User: The target is an outer membrane beta-barrel domain protein from Deinococcus, possibly just one domain of it: MGAAYYSILQQNVGQMVRITAGNDQIYGGFGVRVTGDVALRGETPGNSLSGAVTYRGTTGRFDGILGVGAGYNFKNASTFGELSIGVDYRVVDRVAIFAEARQHYYFNGNINPNSRNLSSIAAGFKVRF

The starting design is a 63-residue minibinder: DEPAFFVEVNLPIGDGEGGKKAAKVQAKEFKKVVKVAEKNDASDVREAALEAVKTIIDELKNQ

Predicted starting complex, target first:
Amino acid sequence: MGAAYYSILQQNVGQMVRITAGNDQIYGGFGVRVTGDVALRGETPGNSLSGAVTYRGTTGRFDGILGVGAGYNFKNASTFGELSIGVDYRVVDRVAIFAEARQHYYFNGNINPNSRNLSSIAAGFKVRF
Amino acid sequence: DEPAFFVEVNLPIGDGEGGKKAAKVQAKEFKKVVKVAEKNDASDVREAALEAVKTIIDELKNQ
Repeated sequence: MGAAYYSILQQNVGQMVRITAGNDQIYGGFGVRVTGDVALRGETPGNSLSGAVTYRGTTGRFDGILGVGAGYNFKNASTFGELSIGVDYRVVDRVAIFAEARQHYYFNGNINPNSRNLSSIAAGFKVRF
Repeated sequence: DEPAFFVEVNLPIGDGEGGKKAAKVQAKEFKKVVKVAEKNDASDVREAALEAVKTIIDELKNQ
């Protein structure tokens, strides 16, 4: 996922997929997650692996999620920081739909032409078990 | 105990025919996972979620 971001913000036109798994109730509203961003085709930021600590607040069927974390991009051998904001809407007890935005900042050099920043938007569904 | 582990199945975002196909696959997998989730069996839900991820990734790779 993330296609809209790199199509809008970069000269590169490529496709990424994002896979995230975690535990959103380690202690109170705090959780953890791990994310793999995988390049499928075209010119992309490359593969990365990241982890974050999250905080979840709930109102009715809605959850608001904030995240802070760090990751590593294997294409440019660079570490990045991550900030995120997202919302879940719980359809049934174990399944929600979600939307999120994440901002990455690369410490070791530019990830895009003339920028250390990479923004992404993702949506989909979340399954709890 | 409340279920706490999760996996996210992202909606592919993209233009054109490839993006539409991937979105249709995701919608189909969403419906399947919701039906399994109604039984509230954690192992079955986990299996359905992982199968949905695989199916969507396979669709994206074949475009």

How does it sit?

Model: The binder's strand lies between two target strands, hydrogen bonding through its backbone to target Thr20 and Gly22 on one side and Ala123, Phe125, Val127 and Phe129 on the other. Its two helices cover a hydrophobic surface that includes target Val95, Ile97 and Phe125. All structures and outcomes here are computed, with no experiment behind them.

User: Taking that design as the template, I claim the V7I/N10A variant is predicted to bind about equally. True or false?

Model: False; it is predicted to bind better. Binder Ile7 keeps its backbone bond to target Val127 and now reaches Phe129. Binder Ala10 gives up asparagine's packing on target Met1 and Arg18, pairs backbones with Arg18 and touches Phe98. Binder Ile13 also gains a backbone bond to target Ile121, suggesting more complete strand pairing. Either substitution may be responsible, and both enter the template.

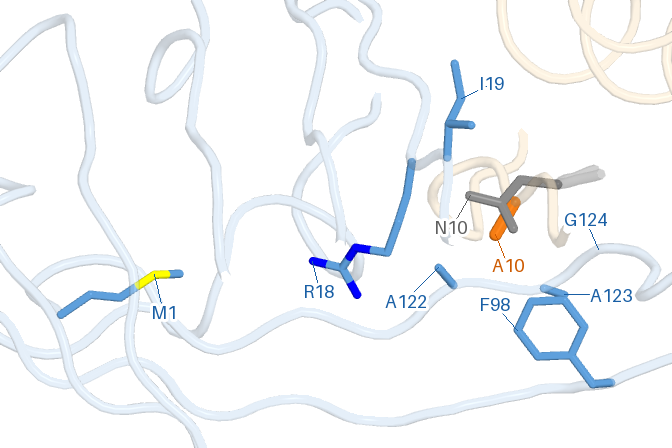
N10A near target Arg18 and Phe98, with the old side chain gray, the new one orange and target residues blue. Dashes in these pictures mark polar contacts in a single prediction; a bond that most other predictions lack is treated as absent in the text.

User: Is A10D/I13V/V25L/Q26V expected to strengthen binding?

Model: No, it is predicted to weaken it greatly. Binder Asp10 puts a negative charge near target Glu100, and binder Val13 loses isoleucine's backbone bond and packing along target Ile121 to Ala123. Both are plausible costs. Binder Val26 still touches target Phe125, while position 25 has no steady contact either way.

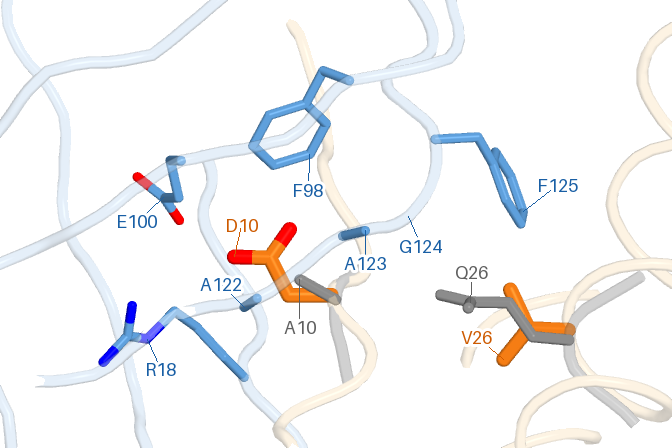
A10D and Q26V with target Arg18, Glu100 and Phe125.

User: E8N/I13L would impair recognition of the target. True?

Model: True, predicted recognition suffers. Binder Asn8 adds hydrogen bonds to target Thr20 but loses glutamate's salt bridge with Lys126. Binder Leu13 keeps isoleucine's contacts, so the lost charge pair is the likelier cause.

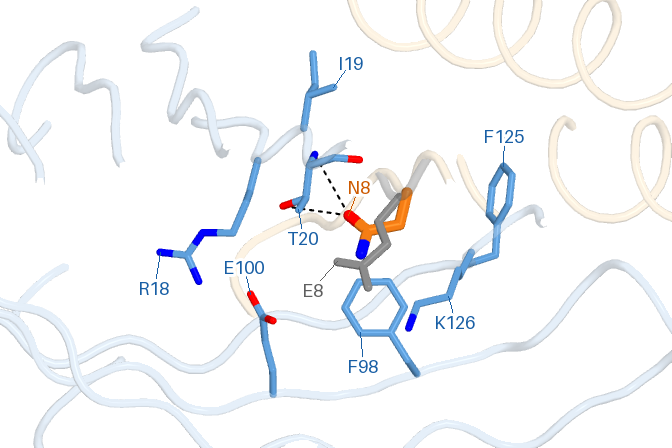
E8N with target Thr20, Phe98 and Lys126.

User: Are P3E/I7Q/R46F/A49W and the template expected to bind about equally?

Model: No, the variant is predicted to be far worse, with no reliable placement on the target. In the template, binder Pro3, Ile7 and Arg46 touch target Phe129, and binder Ala49 touches Val127. Polar groups and bulky rings may disrupt this close packing, but no single cause can be identified.

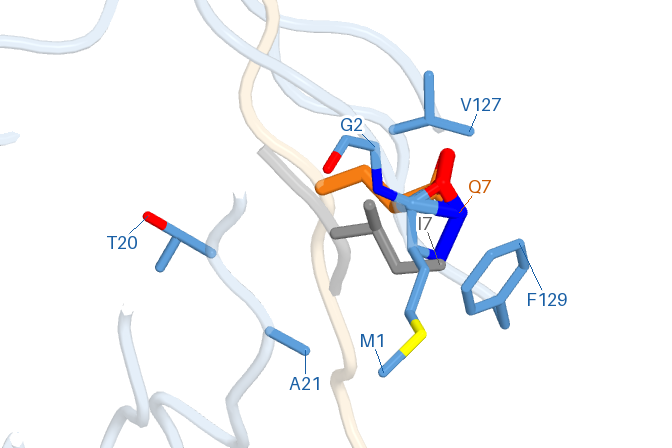
I7Q with target Val127 and Phe129.

User: Is F6M/E8M predicted to bind more tightly?

Model: No, it is predicted to bind less well. Both methionines keep their backbone bonds. However, binder Met6 loses the ring's contacts with target Thr20, Ala21, Asn23 and Arg128, and binder Met8 cannot form the salt bridge to target Lys126. Either loss could matter.

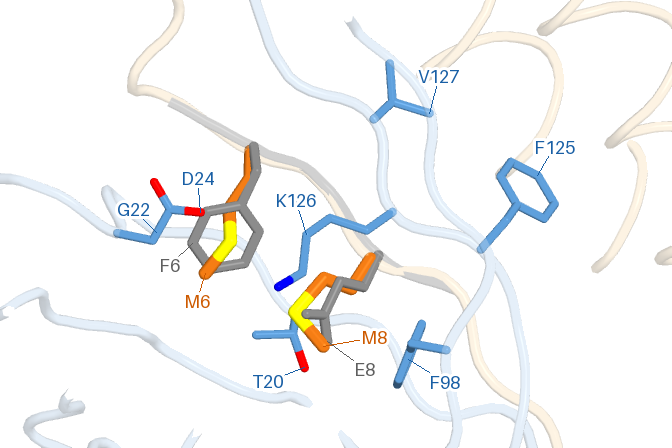
F6M and E8M with target Thr20, Gly22 and Lys126.

User: Suppose I say F30V/V34M impairs recognition. Is that true?

Model: True, and the predicted loss is large. Binder Phe30 spans target Val91, Val95, Ile97 and Phe125, whereas valine reaches only Phe125. Binder Met34 adds contact with target Val91, apparently too little to replace the ring.

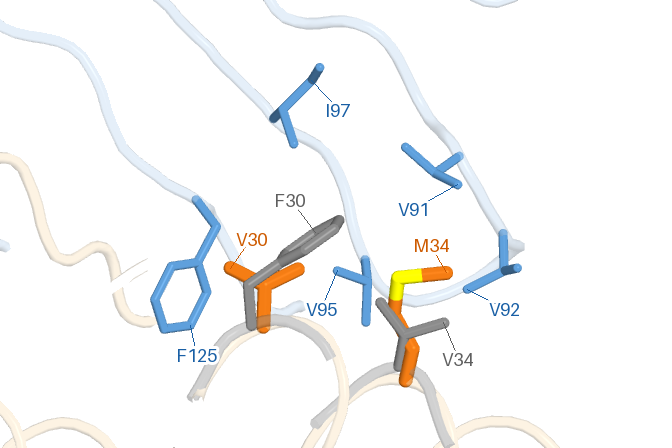
F30V and V34M with target Val91, Val95, Ile97 and Phe125.

User: My claim is that D15E/F30I is predicted to bind about as well as the template. True or false?

Model: False; it is predicted to bind much worse. Binder Ile30 retains target Ile97 and Phe125 but misses Val91 and Val95. Binder position 15 has no steady contact before or after, which again suggests that this patch needs a large side chain at 30.

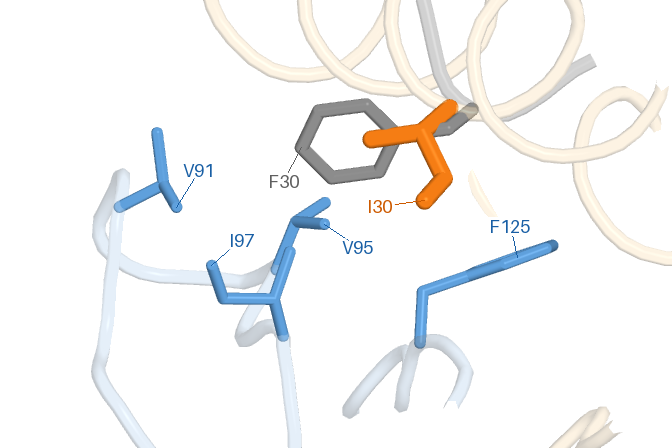
F30I with target Val91, Val95, Ile97 and Phe125.

User: Is G18D/V45S expected to strengthen binding?

Model: Yes, that is the prediction. Binder Asp18, like the glycine before it, only grazes target Gln15 and Arg41, and binder Ser45 loses valine's packing on target Arg94. Those contacts hardly explain the gain, though the arginine's charge may suit aspartate, and binder Glu8 picks up a salt bridge with target Arg102. This variant becomes the template.

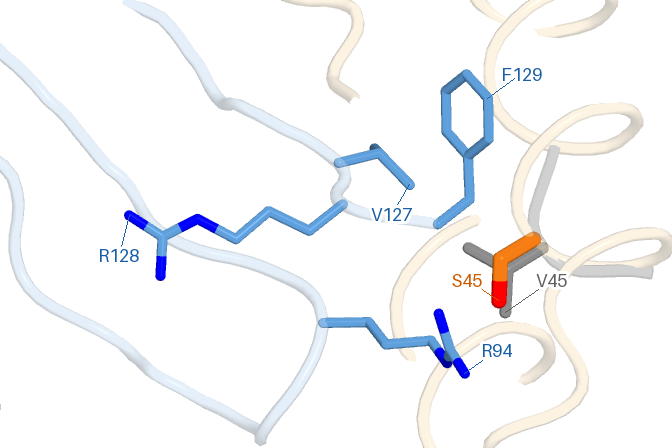
V45S with target Arg94, Val127 and Phe129.

User: G19S/Q63L would impair recognition. True?

Model: Not true; predicted recognition holds steady. Binder position 19 has no lasting contact as glycine or serine, and binder Leu63 merely brushes target Gln15 and Arg41, much as glutamine brushes Arg41. The template stays as it is.

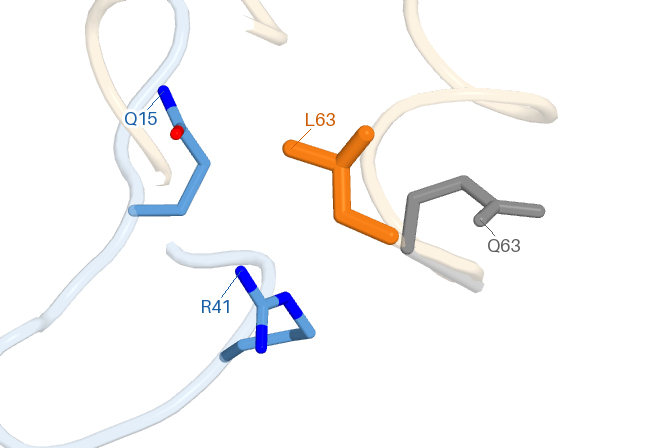
Q63L with target Gln15 and Arg41.

User: Is F6S/E8L about equal to the template in predicted binding?

Model: No, it is predicted to be far weaker. Binder Phe6's broad packing disappears, as do binder Glu8's salt bridges to target Arg102 and Lys126. The strand also slips: binder Ser6 and Leu8 now pair with target Val127 and Phe125, normally the partners of binder positions 7 and 9. The original side chains may help hold the strand in register.

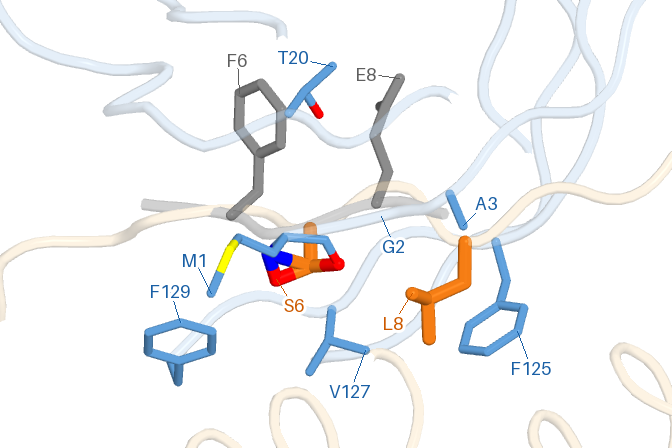
F6S and E8L, with the old binder laid onto the new pose, near target Phe125 and Val127.

User: Should F5I/A10F/E29D/K61A strengthen predicted binding?

Model: No, it is expected to weaken it severely, and no convincing pose emerges. In the template, binder Phe5 rests on target Asn23 and Phe129, and binder Ala10 fits against target Phe98 and Ala123, where a ring may be too big. Binder Glu29 and Lys61 have only marginal contacts. The effects cannot be separated.

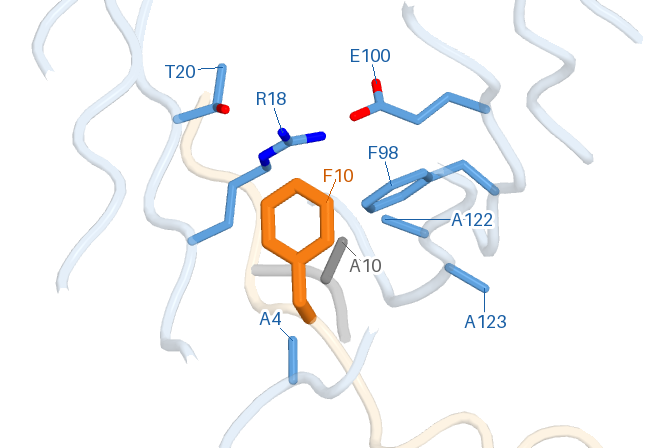
A10F with target Arg18, Phe98 and Ala123.

User: A4P/G16S/L60V/Q63L would impair recognition. Is that so?

Model: Not so; recognition is predicted to improve. Binder Pro4 keeps alanine's contacts with target Asp24 and Gln25 and may stiffen the loop. Binder Ser16 adds a hydrogen bond to target Gln15. Binder Val60 retains only target Leu40, but binder Lys61 and Leu63 now make backbone hydrogen bonds to target Arg41. Since Q63L brings no gain alongside G19S, its role may depend on context. All four substitutions join the template.

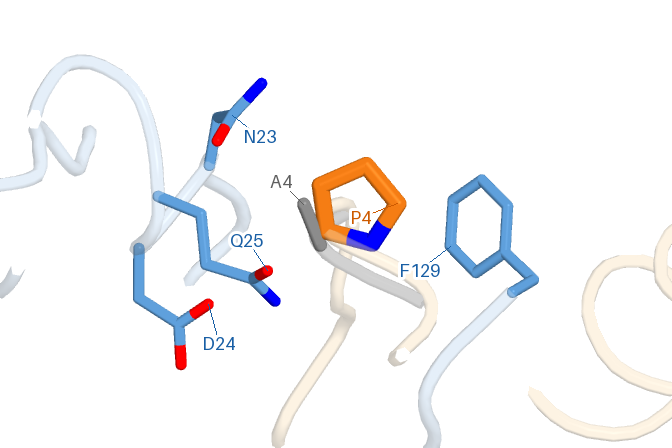
A4P with target Asp24 and Gln25.

User: I claim P12I/I56V and the template are expected to bind about equally. True or false?

Model: True, they are predicted to be about equal. Unlike proline, binder Ile12 has a backbone NH, and it gains hydrogen bonds to target Gln15 and Met16. Binder Val56, however, loses isoleucine's packing on target Phe125. The effects may cancel, and neither substitution is kept.

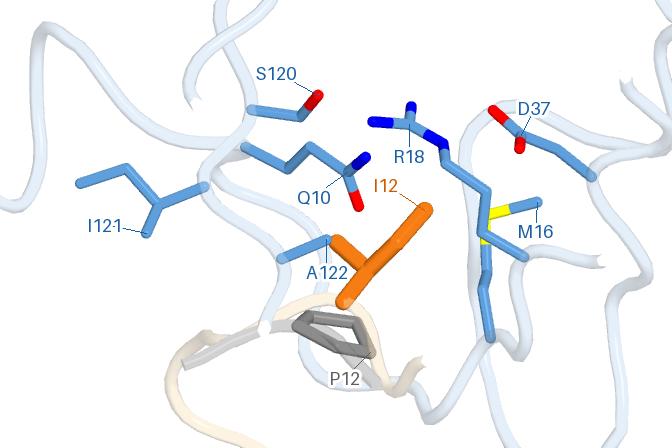
P12I with target Met16 and Arg18.

User: Is F5G/Q26L expected to strengthen binding?

Model: No, it is predicted to weaken it. Binder Gly5 keeps the backbone bond to target Phe129 but has no ring to pack there or on Asn23. Nearby, binder Glu2 loses its salt bridges to target Arg56 and Arg90. Binder Leu26 adds target Gly124 to its Phe125 contact, seemingly without compensating.

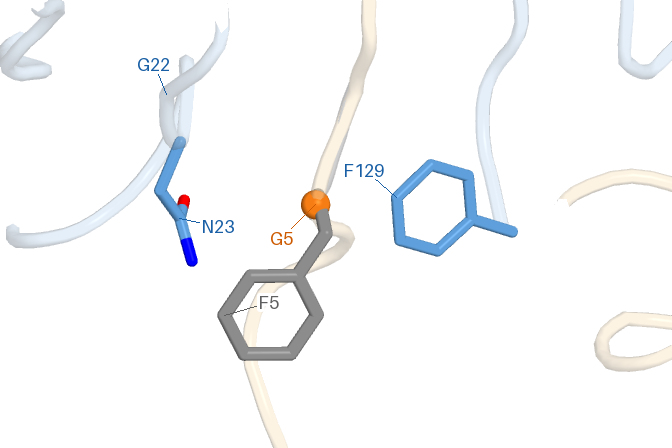
F5G with target Asn23 and Phe129.

User: E2K/A10S would impair recognition. True?

Model: Not true; predicted recognition is about unchanged. Binder Ser10 keeps alanine's contacts, consistent with a small residue fitting there. Binder Lys2 loses the salt bridges to target Arg56 and Arg90 and sits near Arg56's like charge, so those bridges appear dispensable. The template is retained.

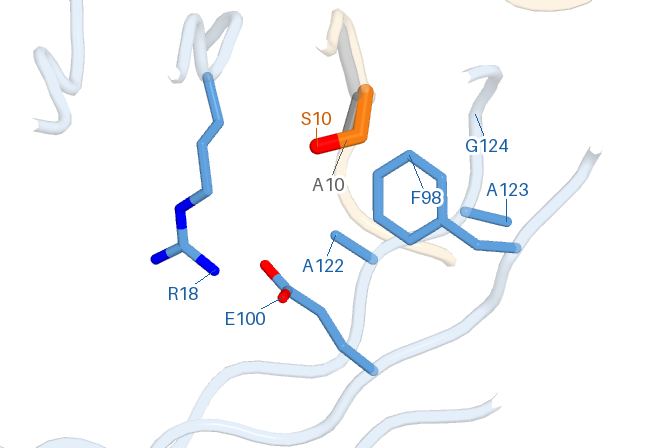
A10S with target Arg18, Phe98 and Ala123.

User: Is E8L/V9I expected to bind about as well as the template?

Model: No, it is predicted to bind worse. Binder Ile9 meets target Phe125 just as valine does. Binder Leu8 preserves the packing on target Thr20, Phe98 and Lys126 but lacks the salt bridge, again suggesting that charge matters here.

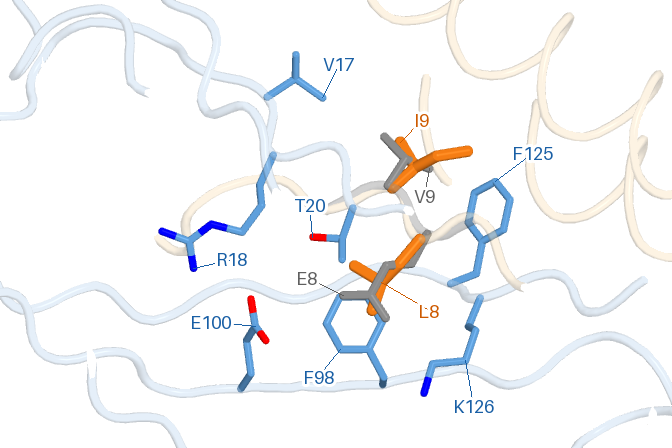
E8L and V9I with target Thr20, Phe125 and Lys126.

User: Is F6Y/A10Y/Q26N/E29F likely to improve predicted binding?

Model: No, a large drop is predicted, and the pose shifts. Binder Tyr6 keeps much of phenylalanine's packing. Binder Tyr10 hydrogen bonds to target Thr20 and Glu100 but loses the backbone pairing with Arg18. Binder Asn26 and Phe29 contact the target's N-terminus instead of Phe125. Bulk at position 10 may displace the strand, though this variant cannot isolate that.

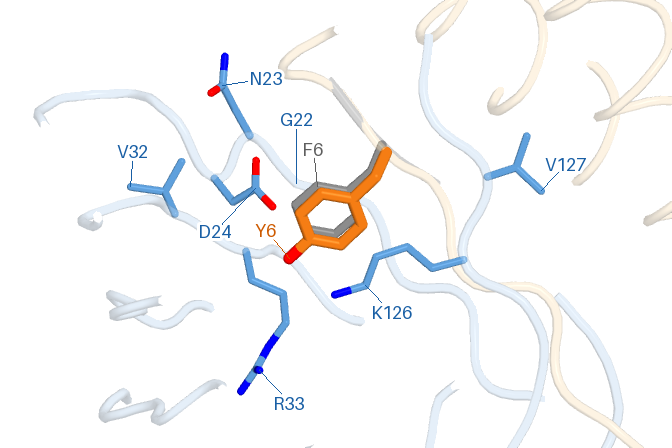
F6Y with target Gly22, Asp24 and Lys126.

User: E8L/E29K would impair recognition. True?

Model: True, the predicted impairment is severe, with no dependable pose. Leucine removes binder Glu8's salt bridge to target Lys126. Binder Glu29 only skims target Phe125, so the contacts do not explain why this variant falls further than E8L/V9I.

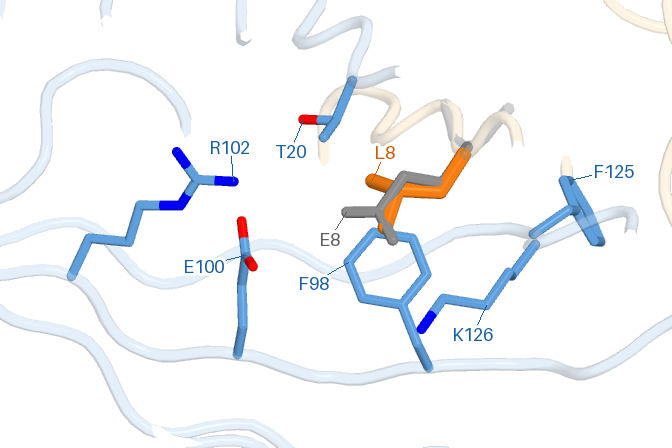
E8L with target Thr20, Phe98 and Lys126.

User: Which design comes out best overall?

Model: The one carrying A4P/V7I/N10A/G16S/G18D/V45S/L60V/Q63L, which is predicted to bind far better than the start, with a confidently modelled interface.

Its sequence is: DEPPFFIEVALPIGDSEDGKKAAKVQAKEFKKVVKVAEKNDASDSREAALEAVKTIIDEVKNL

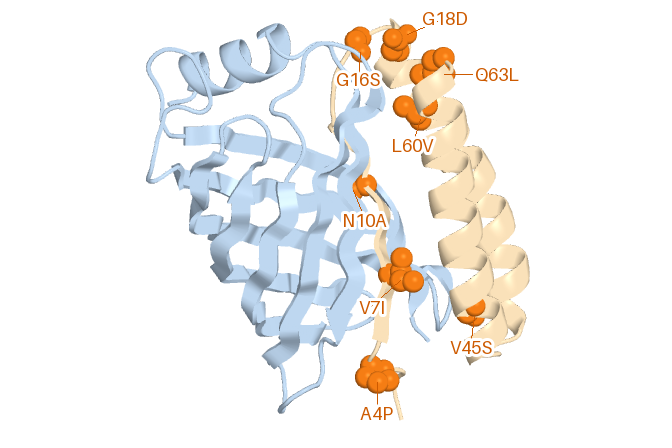
The whole final complex, with the target pale blue, the binder pale orange and side chains that differ from the start as orange spheres.

User: What does this target want from a binder?

Model: The predictions favor a strand paired along both edges, with target Arg18 to Asp24 on one side and Ile121 to Phe129 on the other. On that binder strand, they favor phenylalanine at 5 and 6 for broad packing, aliphatic residues at 7, 9, 11 and 13, glutamate at 8 facing target Lys126, and a small, uncharged alanine or serine at 10.

On the helices, they favor binder Phe30 covering the hydrophobic patch from target Val91 to Phe125. The best design also has polar contacts from binder Ser16, Asp18 and its C-terminal backbone to target Gln15 and Arg41, while binder positions 2 and 19 appear tolerant.

The predictions argue against shrinking the binder's rings at 5, 6 or 30, removing the charge at 8, and placing an acidic or aromatic residue at 10. These lessons are inferences, since every variant combines substitutions.